An arginine, with its long, positively charged side chain, stands among the isoleucines of a helix in our target, a bacterial plasmid maintenance system killer protein. The binder is a nanobody, numbered sequentially along its chain rather than by an antibody scheme. All structures and outcomes here are computed, not measured, so real binding may differ.

Target: MNTKKVVITNKAIKDIKSLPKHIIINLRTWIATVNKIGLVNTRKLKGYHDEPLQGNRKGQRSVRLNKAYRAIYKQYDNGDIELSYIEVIEVNKHKY

Starting design: QVQLVESGGGLVQAGGSLRLSCAASGILFTVLTMAWYRQDPGKQRALVARISNSGSTNYDDSVKGRFTISRDNAKNTVHLQMNSLKPEDTAVYYCNAYDFLERTSYWGQGTQVTVSS

Co-folded model of the target and the binder:
């Protein structure tokens, strides 16, 4: 029986050490949800804004932890999930 | 309530094998770094083997090639396969879990391993 699991990289562990507590709680909730109902069903939950990445990050996905942070992950062929890193969501007021 | 329960210790002749098991409950296993420590009488606990949530392992030099740590995330268990046991491997072995989200360690009660010559 193959169960879904979330593996966390050393990079992600380093990122987690600097996160505010409420972001860590949201990350724990996402991981627990994936373990409980699977990734496909977790993606159906609209609050996570789970989206594929493009360009040089094609094959990875992002899940929003709040307005300021997202987790970057990928899924392996065996159904396992790798949490690769956490990043700040960029707000570029001068892009226009 | 977080609980770590060790099993598989006992008395074995030198050259023999034992398989220690540690079952974790009350905690999100996928965020744990699991480890086995040993304690000799009157001494501090010393790391024997460690396995990260990604499966990366680290061993004390004295056990490399003889001991293998593994984890079963479906069963929330970690194991220590102990081969080619020597009398100096006699100790109480403790399961340890580090939850890097909570930044907290948990310990089992220990299981005795005794290796007779």
């Amino acid at each position: 029986m193959n169960t879904k699991k979330v593996v966390i990289t050393n990079k992600a562990i380093k990122d987690i050490k600097s996160l505010p507590k409420h972001i860590i709680i949201n990350l724990r909730t996402w991981i627990a949800t994936v373990n409980k109902i699977g990734l496909v069903n977790t993606r159906k939950l609209k609050g996570y804004h789970d989206e594929p990445l493009q360009g040089n990050r094609k094959g990875q996905r992002s899940v929003r932890l709040n307005k300021a942070y997202r987790a970057i992950y990928k899924q392996y062929d065996n159904g396992d999930i790798e949490l690769s890193y956490i990043e700040v969501i960029e707000v570029n007021k001068h892009k226009y | 309530q977080v609980q770590l329960v060790e099993s598989g210790g006992g008395l074995v002749q030198a050259g023999g094998s034992l398989r220690l098991s540690c079952a974790a409950s009350g905690i999100l296993f996928t965020v744990l770094t699991m480890a086995w420590y040993r304690q000799d009488p009157g001494k501090q606990r010393a790391l024997v083997a460690r396995i990260s949530n990604s499966g990366s392992t680290n061993y004390d030099d004295s056990v490399k090639g003889r001991f293998t740590i593994s984890r079963d995330n479906a069963k929330n268990t970690v194991h220590l396969q102990m081969n080619s046991l020597k009398p100096e491997d006699t100790a109480v072995y403790y399961c340890n879990a580090y939850d890097f989200l909570e930044r907290t360690s948990y310990w089992g009660q220990g299981t005795q391993v005794t290796v007779s010559s």

That arginine is the target's R28. At the outset, the binder's CDR3 loop meets it and nearby helical residues, CDR1 lies against the target's I31, A32 and N35, and CDR2 reaches a strand spanning the target's K5 to I8. Every mutation below is in the binder.

## Step 1: CDR1 and CDR3

How would you describe the impact of T30I+F100Y+L101I+R103K on binding?

Prediction: Negative, most likely. The variant has no reliable placement on the target. Previously, the binder's T30 hydrogen-bonded to the target's N35, F100 and L101 nestled among its isoleucines, and R103 bonded to the backbone of its I16 and K17. Losing one hydroxyl and putting another against a greasy surface could both hurt, but no mutation is isolated.

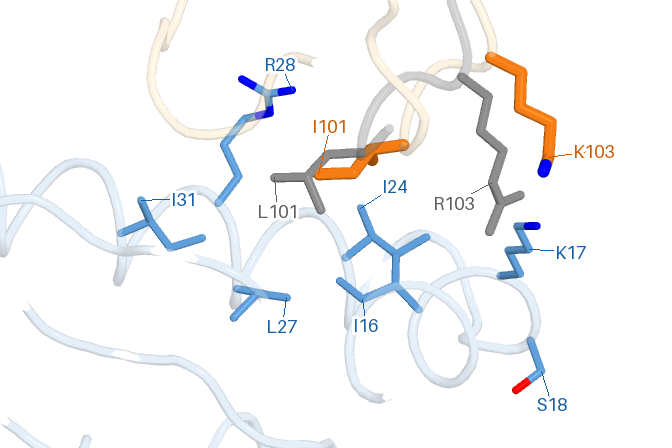
L101I and R103K, overlaid on the earlier pose near the target's I16, K17, I24 and R28, with old side chains gray, new ones orange and target residues blue. Each close-up shows one of several predicted models, with close polar atoms joined by dashes; the text goes by what most predictions agree on, which may be fewer bonds.

## Step 2: Position 54

Does S54Y make the binder less effective?

Prediction: No, about equally effective. Serine in CDR2 only grazes the target's V7, whereas tyrosine rests against it. The added contact brings no clear benefit, so we keep serine.

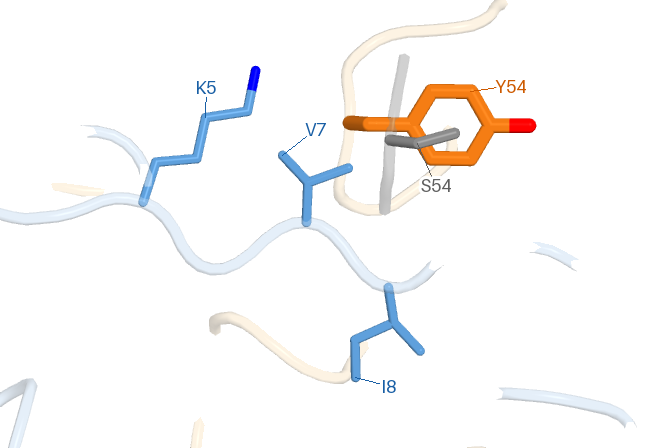
S54Y beside the target's K5, V7 and I8.

## Step 3: Position 103

With R103D, would you call the binder stronger or weaker?

Prediction: Neither; comparable to before. Arginine lay against the target's K17 and bonded to the backbone there and at I16. Aspartate makes no lasting contact, and the binder's T30 also loses its bond to the target's N35. These interactions seem dispensable, but with nothing gained, arginine stays.

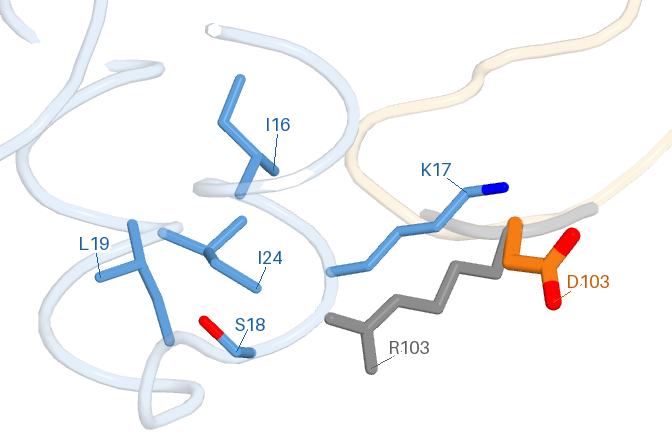
R103D near the target's I16, K17 and S18.

## Step 4: Position 99

How does D99Y alter recognition of the target?

Prediction: Recognition worsens. This CDR3 aspartate formed a salt bridge with the target's R28. A bulky, neutral tyrosine cannot replace that charge pairing, which may be why the variant finds no dependable pose.

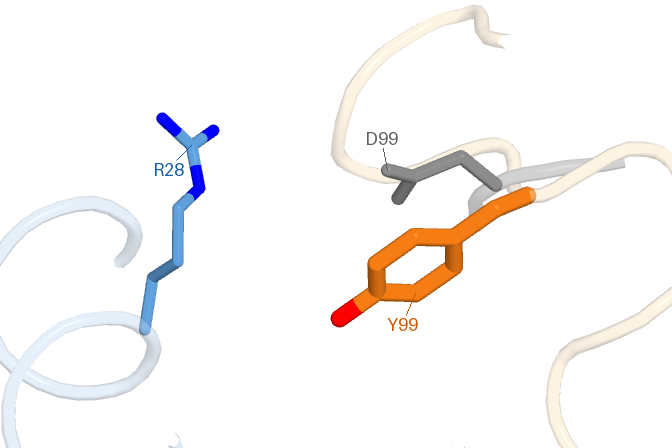
D99Y with the target's R28.

## Step 5: Across the loops

Can L28P+S54Q+D99E+R103L out-bind the best design so far?

Prediction: No, it falls short. Its placement is uncertain, so we cannot read new contacts. The binder gives up L28, which covered the target's I31 and A32, and changes its residues facing V7, R28 and K17. Proline may also distort CDR1, though the effects cannot be separated.

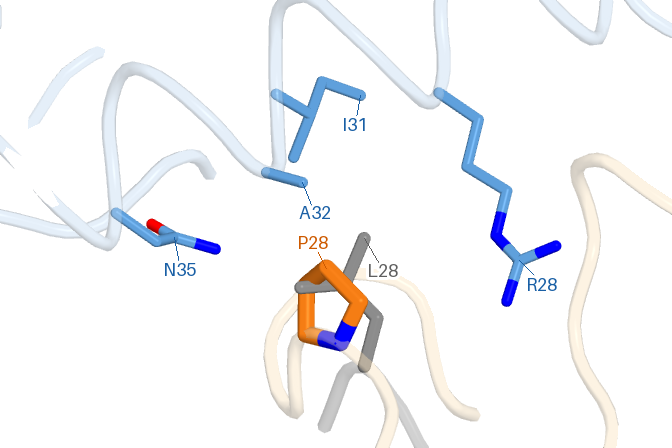
L28P near the target's I31, A32 and N35.

## Step 6: Position 99 again

What impact does D99E alone have on binding?

Prediction: Negative, most likely. Glutamate keeps the charge that paired with the target's R28 and adds just one methylene, yet no convincing pose emerges. Together with D99Y, this suggests that the position needs aspartate's short reach as well as its charge.

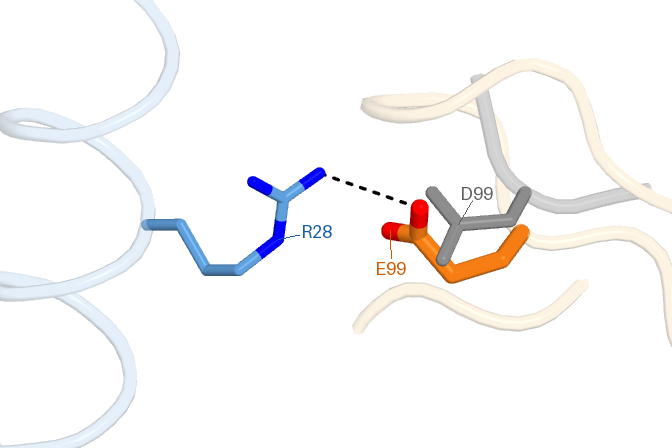
D99E with the target's R28.

## Step 7: Polarity and size

Does L28A+V31T+N53D+L101N render the binder less effective?

Prediction: Yes, less effective. No trustworthy complex results. The binder's L28 and V31 covered the target's I31, while L101 sat against its I16, I24 and R28. Smaller or more polar replacements plausibly weaken that hydrophobic cover. Aspartate also lacks the side-chain hydrogen-bond donor that N53 could offer the target's strand.

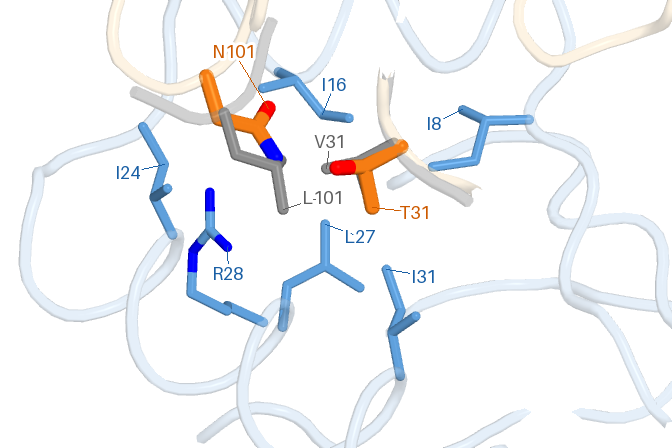
L101N and V31T, overlaid on the earlier pose near the target's I16, I24, R28 and I31.

## Step 8: Position 53

If we make N53R, is the binder stronger or weaker?

Prediction: Weaker. Asparagine in CDR2 hydrogen-bonded to the backbone of the target's V6 and I8, while the arginine variant has no settled pose. Arginine can donate hydrogen bonds too, but may be too long, or unwelcome as a positive charge near the target's K5.

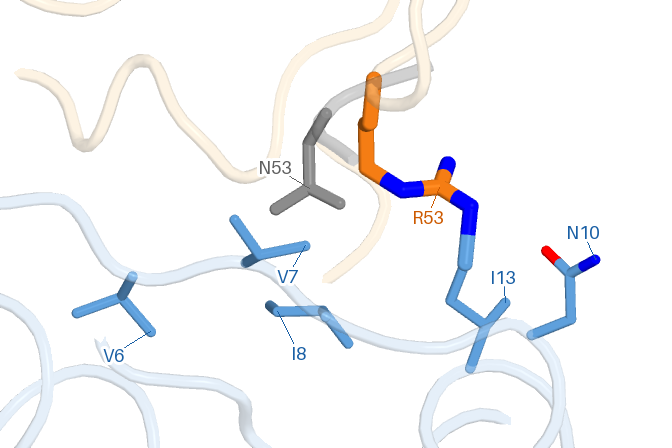
N53R beside the target's V6, V7 and I8.

## Step 9: Proline, threonine and phenylalanines

How does L28P+V31T+S54F+D99F change the way the binder recognises the target?

Prediction: Recognition worsens. The variant cannot be placed with confidence. It alters the CDR1 residues covering the target's I31, adds bulk near its V7 and removes a salt bridge to its R28. Given step 4, an aromatic ring at binder position 99 might be enough to explain this.

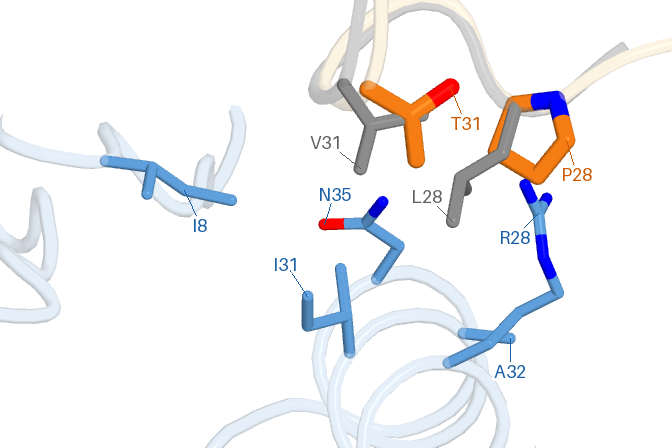
L28P and V31T, overlaid on the earlier pose near the target's I8, I31 and A32.

## Step 10: CDR2 and CDR3

Can N53R+S54T+L101P+E102M out-bind the best design so far, still our starting sequence?

Prediction: No, it falls short. Its pose is unresolved. N53R was already unfavorable alone, and here the binder also loses L101's hydrophobic side chain and E102's salt bridge to the target's R28. We learn little about the milder S54T.

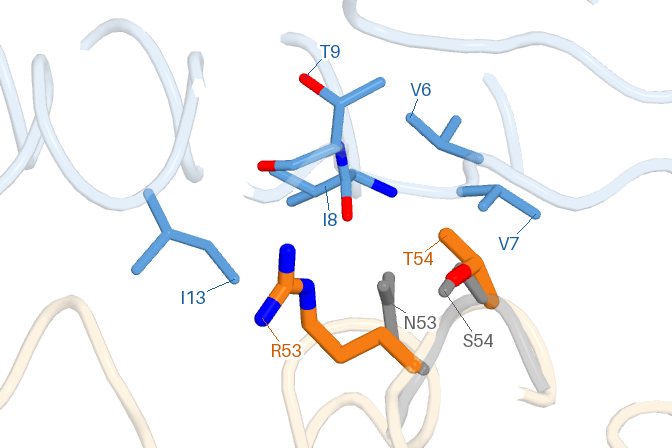
N53R and S54T, overlaid on the earlier pose along the target's V6 to T9.

## Step 11: Position 102

How would you describe the effect of E102D on binding?

Prediction: Positive, most likely. Glutamate both leaned on the target's R28 and formed a salt bridge with it. Aspartate keeps only the bridge, and the binder's T30 loses its bond to the target's N35. Fewer contacts do not explain the gain; perhaps the shorter acid pairs with less loss of flexibility. We carry E102D forward.

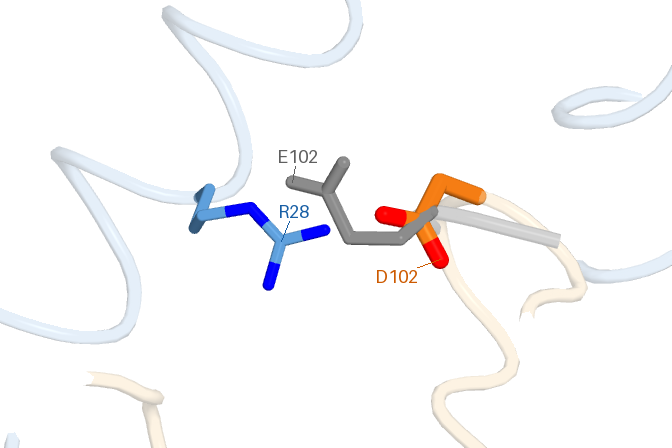
E102D with the target's R28.

## Step 12: Position 100

Does F100V make the binder less effective?

Prediction: No, far more effective. In the best design so far, phenylalanine rests on the target's I8; valine only brushes I8 and I16. Meanwhile, the binder's L101 shifts from the target's I16 and L27 onto its I31. Removing the ring may let CDR3 settle more comfortably. F100V joins E102D.

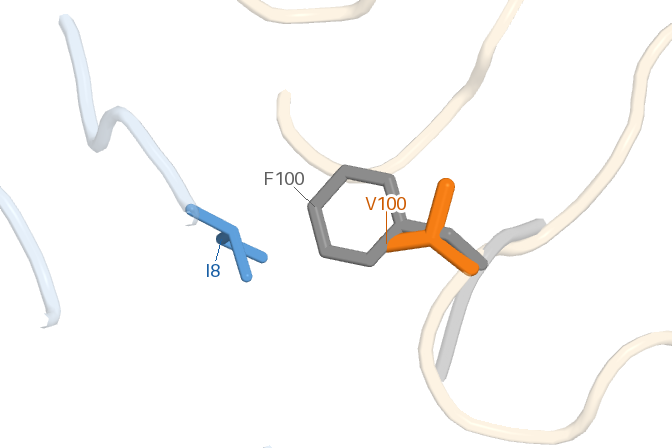
F100V beside the target's I8.

## Step 13: Position 30

Would T30S give a stronger or weaker binder?

Prediction: Weaker. Threonine in CDR1 now lightly touches the target's K4, K5, V6, I31 and N35, whereas serine hydrogen-bonds to N35. An added bond is evidently no guarantee, and the contacts leave the decline unexplained. Threonine stays at this step.

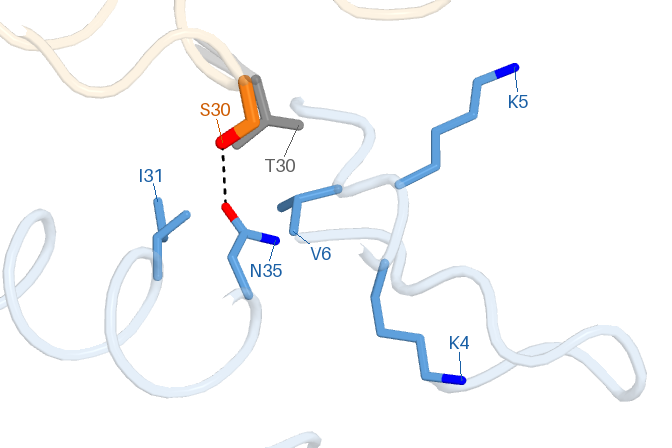
T30S among the target's K4, K5, V6, I31 and N35.

## Step 14: Redistributing bulk

How does L28W+N53S+S54R+R103A alter recognition?

Prediction: Recognition worsens greatly. Tryptophan leaves the target's I31 and spreads over its K5, A32, N35 and K36. Serine at binder position 53 bonds to the target's backbone at I8 instead of V6. The new R54 trades contacts with the target's K5 and V7 for T9 and a salt bridge to E82, while A103 lets go of K17. The new contacts may reflect a poorer overall fit, but no single mutation can be blamed.

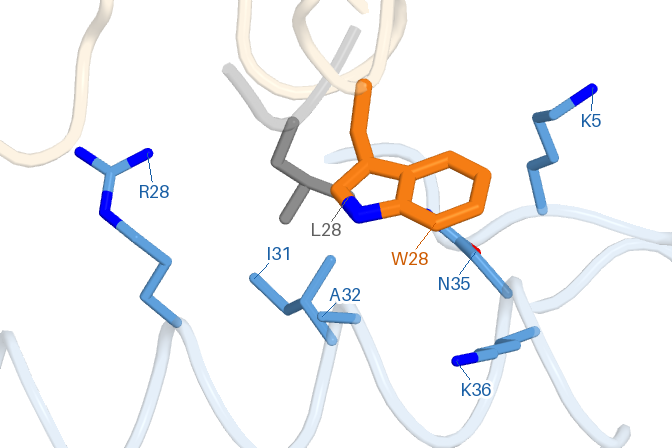
L28W near the target's K5, I31, A32, N35 and K36.

## Step 15: Polar side chains

Can T30S+N53Q+G55D+Y98H out-bind the best design so far?

Prediction: Yes, it can. Serine again bonds to the target's N35. Glutamine moves position 53's backbone bond from the target's V6 to I8 and also rests against I8. Where glycine had no steady contact, D55 forms a salt bridge with the target's K5. Binder position 98 makes no lasting contact either way. Since T30S alone was unfavorable, the gain presumably comes from its companions or their combination. We keep all four.

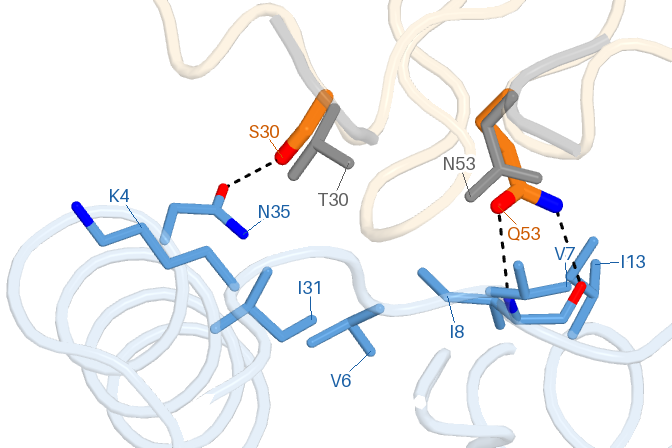
N53Q and T30S with the target's V6, I8, I31 and N35.

## Step 16: Position 101

What is the impact of L101H on binding?

Prediction: Strongly negative, most likely. Leucine lay against the target's R28 and I31, and with histidine no credible pose remains. A flat, polar ring probably suits isoleucine and arginine's hydrocarbon stem poorly. Leucine stays.

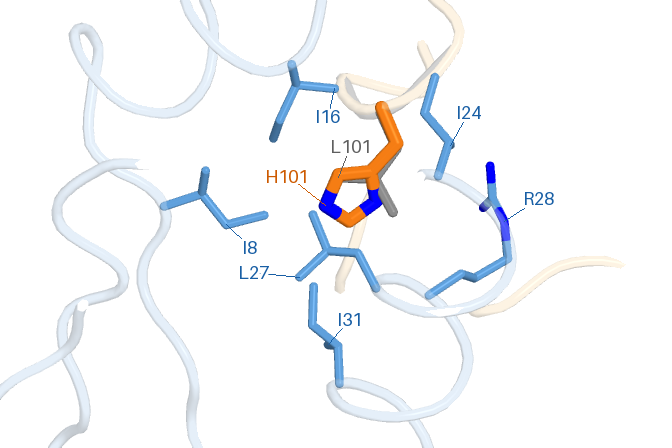
L101H, overlaid on the earlier pose near the target's I24, L27, R28 and I31.

## What the target asks of a binder

The best design overall carries T30S+N53Q+G55D+Y98H+F100V+E102D. It is predicted to bind far better than the start, with a confidently modelled interface.

Final design: QVQLVESGGGLVQAGGSLRLSCAASGILFSVLTMAWYRQDPGKQRALVARISQSDSTNYDDSVKGRFTISRDNAKNTVHLQMNSLKPEDTAVYYCNAHDVLDRTSYWGQGTQVTVSS

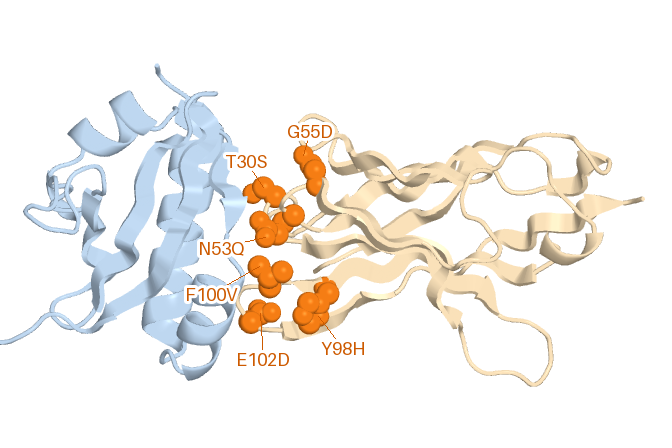
The final complex, with the target pale blue, the binder pale orange and side chains that differ from the start as orange spheres.

The predictions favor short acids at binder positions 99 and 102, both pairing with the target's R28. Around the target's I31, they favor aliphatic cover from the binder's L28, V31 and L101, of which only L101 was tested alone. Position 100, beside the target's I13, does much better with compact valine than with phenylalanine.

Along the target's strand, the preferred design offers a neutral amide at binder position 53 to the backbone and an acid at 55 to K5, while its S30 reaches N35 on the helix. These choices are supported only as a group. Binder positions 54 and 103 appear more forgiving.

The predictions argue against lengthening or neutralizing binder position 99, placing arginine at 53 or histidine at 101, and judging a mutation simply by the contacts it adds.